Scientist: The target is an HPr domain-containing protein from Rhodospirillales: MSALSPAAAPCLSEAQPSTPVSGDSNGPDAGSVARRDVEIINRRGLHARAAAKFVKTAEVFQAEISVSHRGQSVSGRSIMGLMMLAAGPGSTIALEASGPEAAPALEALAALVADRFHETD

The starting design is an 83-residue minibinder: SRLGLIREAKSYFKETAEIFKEKGFTEEYEVMKKYYKVSELLENGEFLEEYGEDIRSFNSPEDLKDMVEVAKLALREERRLAQ

Modelled complex:
Amino acid sequence: MSALSPAAAPCLSEAQPSTPVSGDSNGPDAGSVARRDVEIINRRGLHARAAAKFVKTAEVFQAEISVSHRGQSVSGRSIMGLMMLAAGPGSTIALEASGPEAAPALEALAALVADRFHETD
Amino acid sequence: SRLGLIREAKSYFKETAEIFKEKGFTEEYEVMKKYYKVSELLENGEFLEEYGEDIRSFNSPEDLKDMVEVAKLALREERRLAQ
Repeated sequence: MSALSPAAAPCLSEAQPSTPVSGDSNGPDAGSVARRDVEIINRRGLHARAAAKFVKTAEVFQAEISVSHRGQSVSGRSIMGLMMLAAGPGSTIALEASGPEAAPALEALAALVADRFHETD
Repeated sequence: SRLGLIREAKSYFKETAEIFKEKGFTEEYEVMKKYYKVSELLENGEFLEEYGEDIRSFNSPEDLKDMVEVAKLALREERRLAQ
């Protein structure tokens, strides 16, 4: 059981005791970077209509949003950028947001993706 | 007016189809051409019955609205880059 490497291990008794410096936090944190991985589960993936809904959701928040897939990063406000990611069903996209409303933006976008972009097929 | 809204939608679809073709979004280009054709038929009134079943195959009036939003966002983005 000596596989634990750092002295930071004492904080593991709390849920998600990671330091705020790393930026792997999925918690609410106004004015800092928030990150979240989401899985694409709708049949058509991140196609034009889904991308449009993503942009419309993202633009109501005071947050800079970046979307990454397989080493490519695009703005969450760019419909053509989102389309170029070609993120199909079963793939995971990384959402990163910064700004005053970064956390609620990621919550809303993650919810949109989990709801299959409001598609029924 | 409804006719004015249809003409506006038709213009959005035409311009967006050209952008998608130029940028290599081939499937989306073909979809925009279909929505342009539907808008043209709605404007003219001549072929609405012939395409009545085809309009339902676009899944709903909400699908038409969604595609107008796609077109508006693509045009907005293209106009920013052209500055």

Where do they meet?

Colleague: Binder helix 4 lies against the target's Ala48, Ala52, Val55 and Ile79, and forms salt bridges to its Arg49, Lys53 and Glu59. Binder helices 1 and 2 and their connecting loop cover target Met80, Met83 and Met84. Structures and outcomes alike are computed, not measured, with each effect drawn from comparing predicted interfaces.

Scientist: Is it true that D63M would leave binding unaffected?

Colleague: No, predicted binding drops sharply. Asp63, in binder helix 4, forms a salt bridge with target Arg49. With methionine, the binder cannot be placed reliably, so the cause is uncertain; the longer side chain may fit poorly.

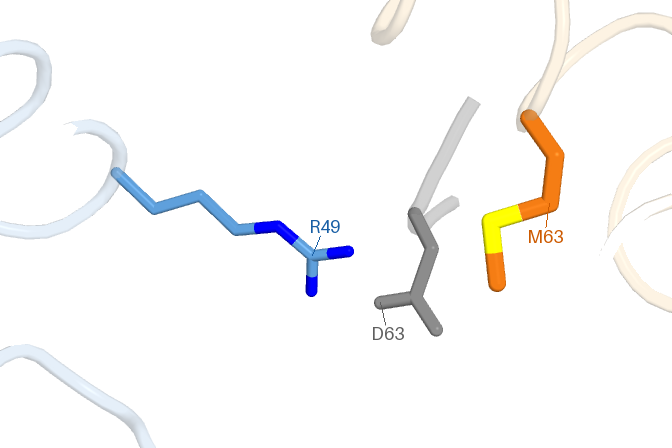
D63M laid onto the earlier pose, with the old side chain gray, the new one orange and target Arg49 blue. These views use one predicted model apiece and draw its polar contacts as dashes; the description keeps to bonds found in a majority of the models.

Scientist: Is the D63G candidate a weaker or stronger partner?

Colleague: Stronger, by prediction, and it becomes the current lead. Glycine gives up the salt bridge and only grazes target Arg49. The pose shifts: binder Glu28 gains target Met80 and Met84, and binder Val31 gains Met80, while binder Phe20 and Phe25 lose some methionine contacts. Removing the side chain may allow a better seating.

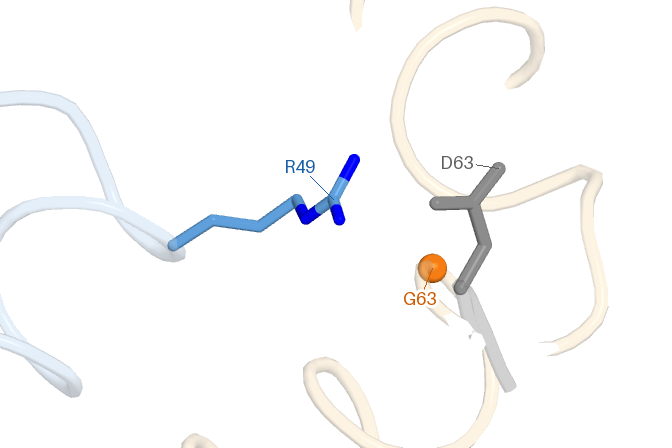
D63G beside target Arg49.

Scientist: Predict the consequence of Y35R for target engagement.

Colleague: Much weaker engagement is expected. Tyr35, in binder helix 2, rests against target Ala48, and the arginine candidate has no dependable pose. A positive charge may be unwelcome at this nonpolar spot.

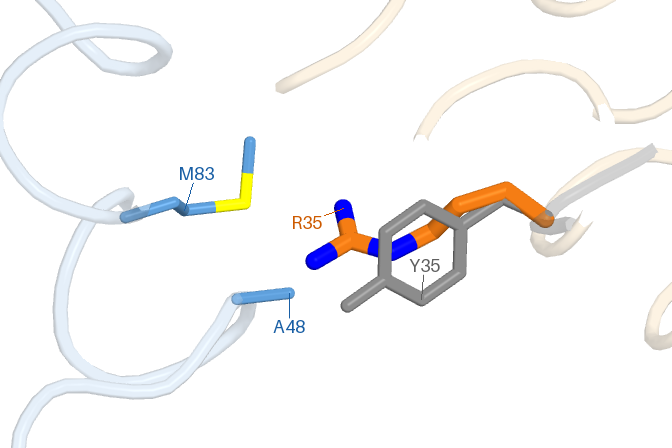
Y35R laid onto the earlier pose, with target Ala48 and Met83.

Scientist: Can E53P out-bind the current lead?

Colleague: No, it is predicted to fall far short. Glu53, in binder helix 3, pairs with target Arg43, whereas proline yields no trustworthy arrangement. Lacking a backbone amide hydrogen, proline plausibly disrupts the helix.

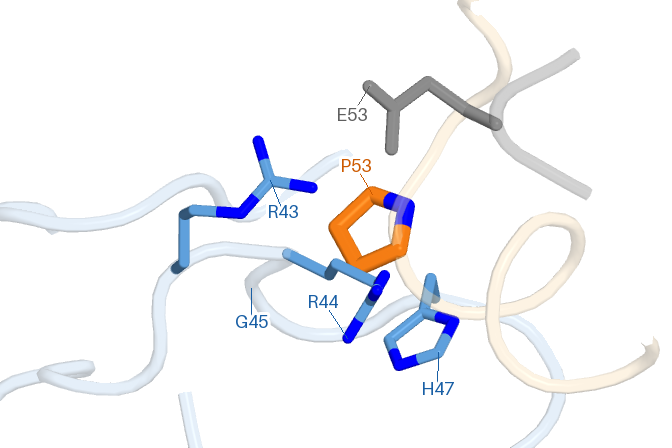
E53P laid onto the earlier pose, with target Arg43, Arg44, Gly45 and His47.

Scientist: Is E53D expected to keep, gain or lose binding?

Colleague: It is expected to keep it, and the lead stands. The shorter aspartate trades the salt bridge with target Arg43 for packing and a backbone hydrogen bond with neighboring Arg44, which may compensate.

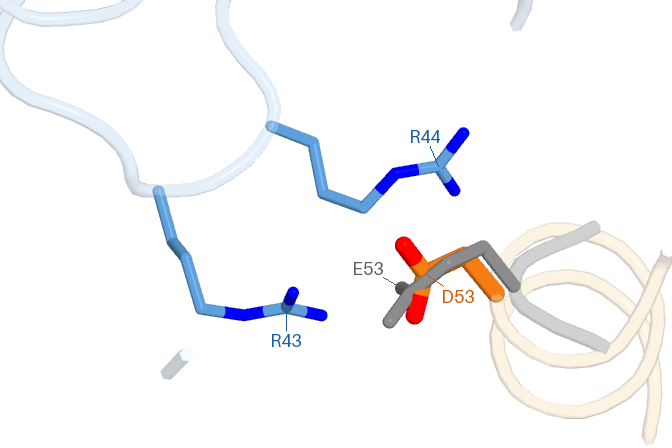
E53D with target Arg43 and Arg44.

Scientist: Would E69Q leave binding unaffected?

Colleague: No, computed binding falls steeply. Glu69, in binder helix 4, makes a salt bridge with target Lys56. Glutamine is similar in size and still touches that lysine, which suggests the charge matters.

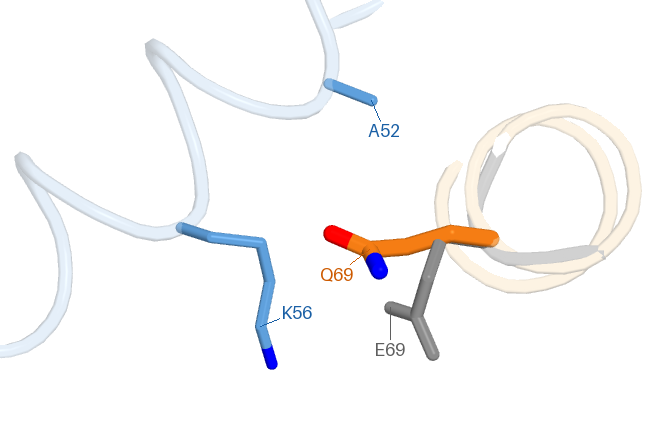
E69Q with target Ala52 and Lys56.

Scientist: Does E77Q make a weaker or stronger partner?

Colleague: Far weaker, as modelled. Glu77, in binder helix 4, hydrogen-bonds to target Ser78 and the backbone of Ile79 and Met80, and lies against Ser78 and Met80. Glutamine retains only the Ile79 bond, and binder Leu73 loses target Lys56. In this lead, the neutral amide seems less able to hold that network.

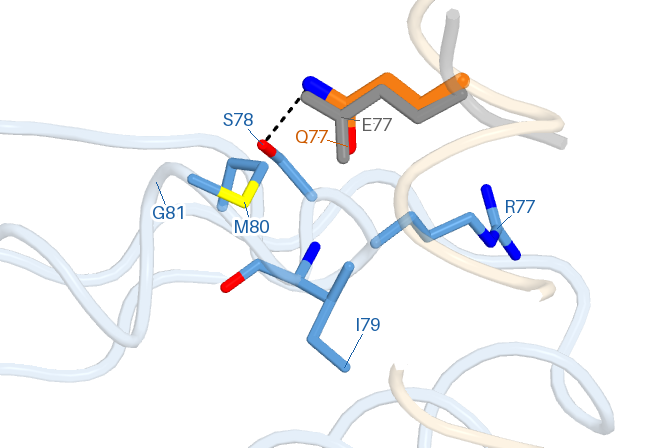
E77Q with target Ser78, Ile79 and Met80.

Scientist: What would E77D do to engagement?

Colleague: The prediction is much weaker engagement. Aspartate keeps glutamate's contacts, but the pose shifts. Binder Glu28 and Val31 lose packing on the target methionines while binder Phe20 and Phe25 gain some. The shorter side chain may pull the binder into a poorer position to reach the same partners.

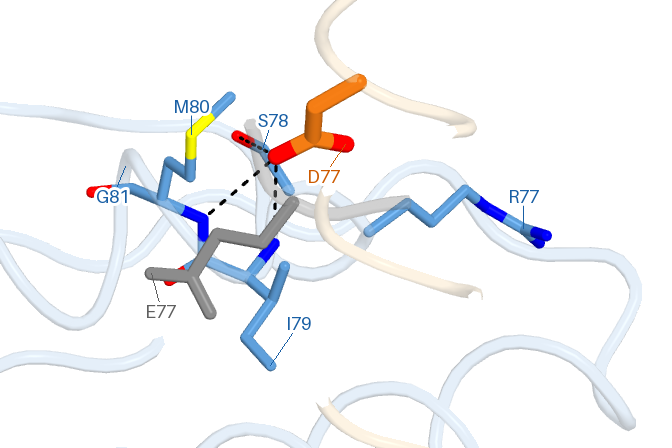
E77D with target Ser78, Ile79 and Met80, the old binder laid onto the new pose.

Scientist: Can E28Y out-bind the current lead?

Colleague: Yes, it is predicted to, and it joins D63G in the lead. Position 28, in binder helix 2, touches target Met80 and Met84 both before and after, though binder Val31 loses Met84. An aromatic ring probably suits these greasy, sulfur-bearing side chains better than a carboxylate, which prefers water.

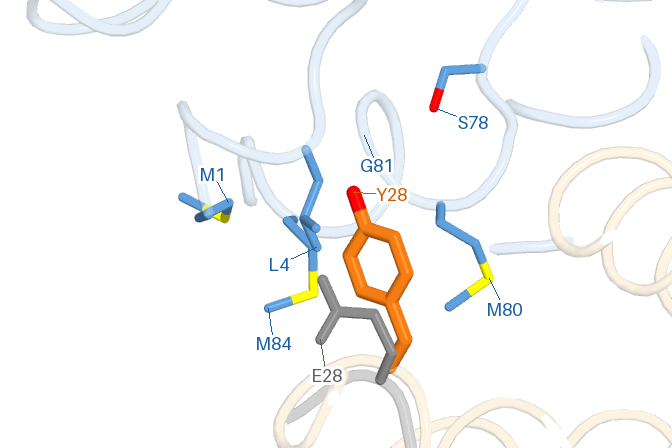
E28Y with target Ser78, Met80, Gly81 and Met84.

Scientist: Should E78A keep, gain or lose binding?

Colleague: It is expected to gain binding, and is carried forward too. Neither glutamate nor alanine at this position in binder helix 4 touches the target consistently, so contacts don't explain the gain. Alanine's preference for helices may contribute.

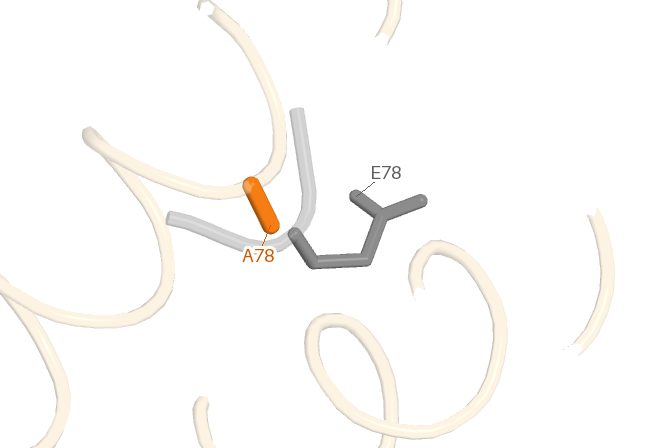
E78A, with no target residue close enough to draw.

Scientist: On this lead, would E77Q leave binding unaffected?

Colleague: Yes, essentially unaffected in the prediction, so binder Glu77 stays. This time glutamine preserves the whole network with target Ser78, Ile79 and Met80. E28Y+E78A may have made the interface more forgiving, though neither change can be credited alone.

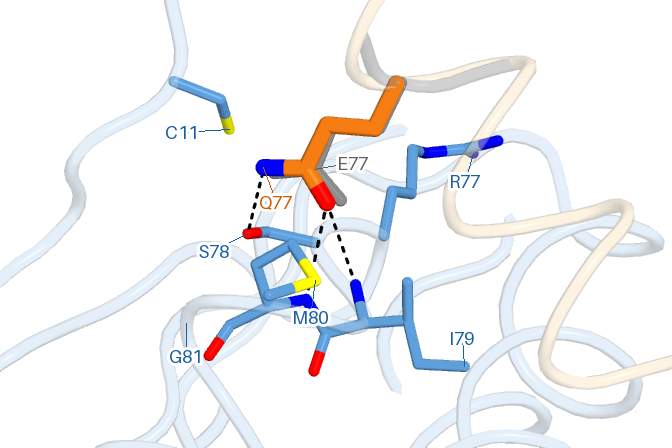
E77Q with target Cys11, Ser78, Ile79 and Met80.

Scientist: Is the F25S candidate a weaker or stronger partner?

Colleague: Neither, as modelled, and it is not adopted. Binder Phe25, in the loop after helix 1, touches the target methionines in the starting design but has no lasting contact in this lead. Nor does serine, so there is apparently little to lose.

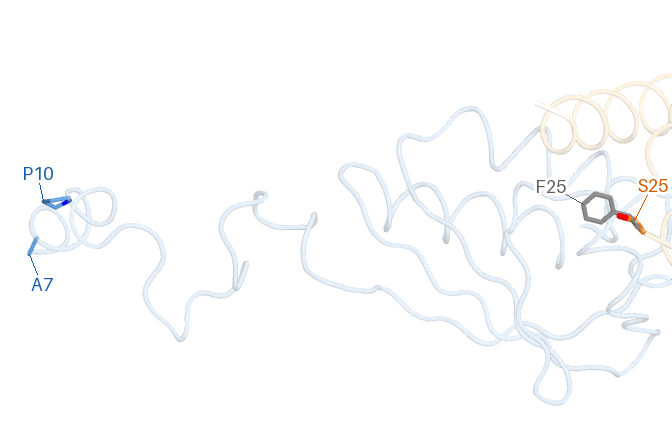
F25S with target Ala7 and Pro10.

Scientist: Predict how F20L affects engagement.

Colleague: No real difference is expected, and the lead stands. Leucine, in binder helix 1, meets target Met80 as phenylalanine does, suggesting either hydrophobic residue serves. Binder Tyr28 and Ala74 pick up target Gly81 and Met80 respectively, while binder Val31 loses Met80 and binder Asp66 loses its salt bridge to target Lys53.

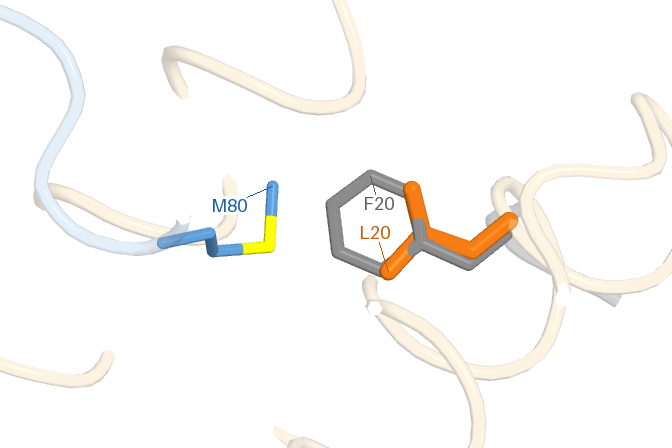
F20L beside target Met80.

Scientist: Can E53Y out-bind the current lead?

Colleague: No, the prediction is a tie, so glutamate stays. In this lead, binder Glu53 makes a salt bridge and a backbone hydrogen bond with target Arg44. Tyrosine hydrogen-bonds to Arg44 and leans on both it and target His47, apparently an even trade.

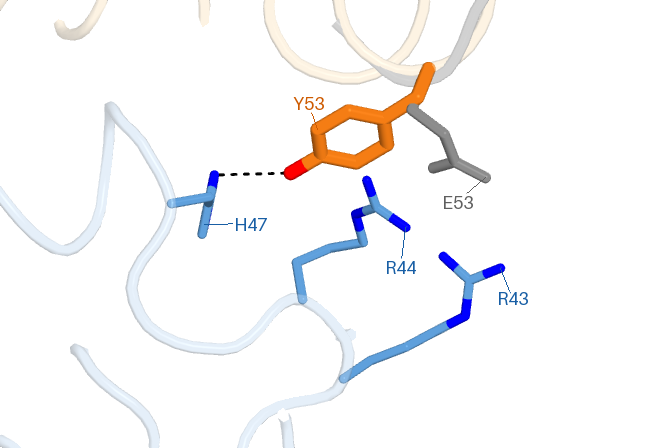
E53Y with target Arg43, Arg44 and His47.

Scientist: Is L73D likely to keep, gain or lose binding?

Colleague: It is expected to lose binding. Leu73, in binder helix 4, nestles among target Ala52, Val55, Lys56 and Ile79. Of these, aspartate keeps only Ile79, adding hydrogen bonds to the backbone of target Ile79 and Met80. The pose shifts, and among other rearrangements, binder Asp66 switches from target Lys53 to Lys56 and binder Ser57 loses its hydrogen bond to target Arg44. The new polar contacts seem not to repay the lost hydrophobic packing.

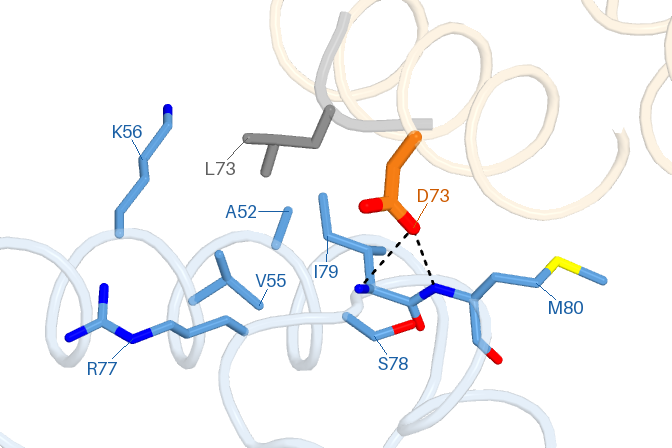
L73D with target Ala52, Val55, Lys56, Ile79 and Met80.

Scientist: Is it true that E77L would leave binding unaffected?

Colleague: Yes, computed binding is about the same, and the lead is unchanged. Leucine gives up the hydrogen bonds to target Ser78, Ile79 and Met80 but still touches Met80. Binder Tyr28 and Leu81 gain contact with target Glu14, including a hydrogen bond from the tyrosine, which may offset the loss.

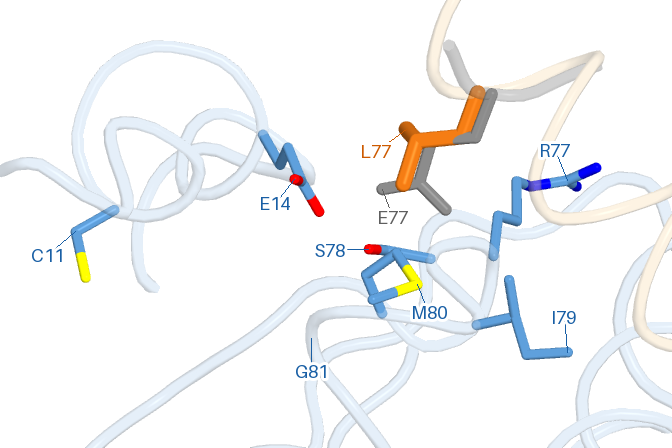
E77L with target Glu14, Ser78, Ile79 and Met80.

Scientist: Does Y35S make a weaker or stronger partner?

Colleague: Neither, by prediction, so tyrosine stays. Binder Tyr35 rests on target Ala48 and Met83, while serine makes no persistent contact. That packing seems dispensable here, suggesting that Y35R suffers from introducing arginine, although it is judged on an earlier lead.

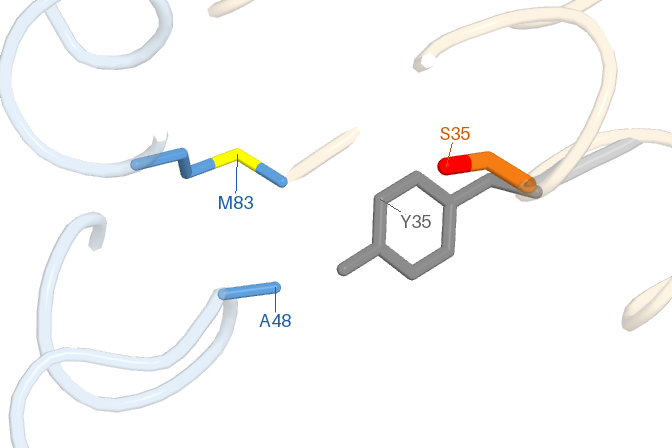
Y35S with target Ala48 and Met83.

Scientist: Which design is best overall?

Colleague: D63G+E28Y+E78A, which has a confidently modelled interface and is predicted to bind far better than the start. Its sequence is: SRLGLIREAKSYFKETAEIFKEKGFTEYYEVMKKYYKVSELLENGEFLEEYGEDIRSFNSPEGLKDMVEVAKLALREARRLAQ

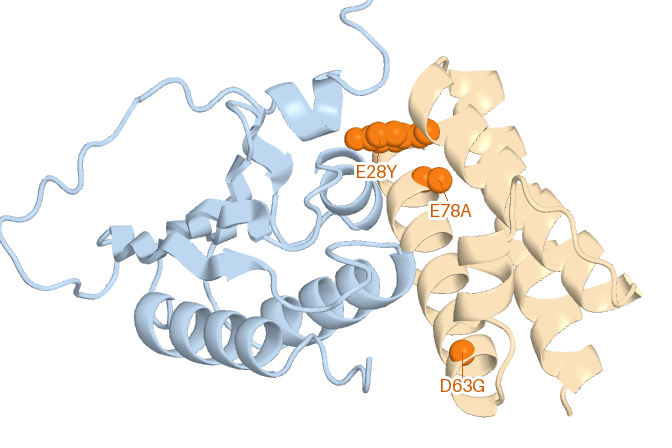
The final complex, with the target pale blue, the binder pale orange and side chains that differ from the start as orange spheres.

Scientist: What does this target want from a binder?

Colleague: The predictions favor a hydrophobic center: tyrosine over glutamate at binder position 28, against target Met80 and Met84, and leucine over aspartate at 73, against target Ala52, Val55 and Ile79. Binder Phe20, Val31, Met32 and Val70 add nonpolar packing. They also favor glycine at binder position 63 and alanine at 78, probably through indirect effects.

Around that center, binder Asp66 pairs with target Arg49 and Lys53, and binder Arg76 with target Glu59, though neither position is varied. Glutamate is favored over glutamine at binder position 69, near target Lys56. It is also the safest choice at 77, where glutamine and leucine match it in the lead containing E28Y+E78A.

There is latitude for binder Leu20, Ser25, Ser35, and Asp53 or Tyr53, each taken singly. On the leads where they are tried, the predictions argue against binder Met63, Arg35, Pro53, Gln69, Asp73 and Asp77.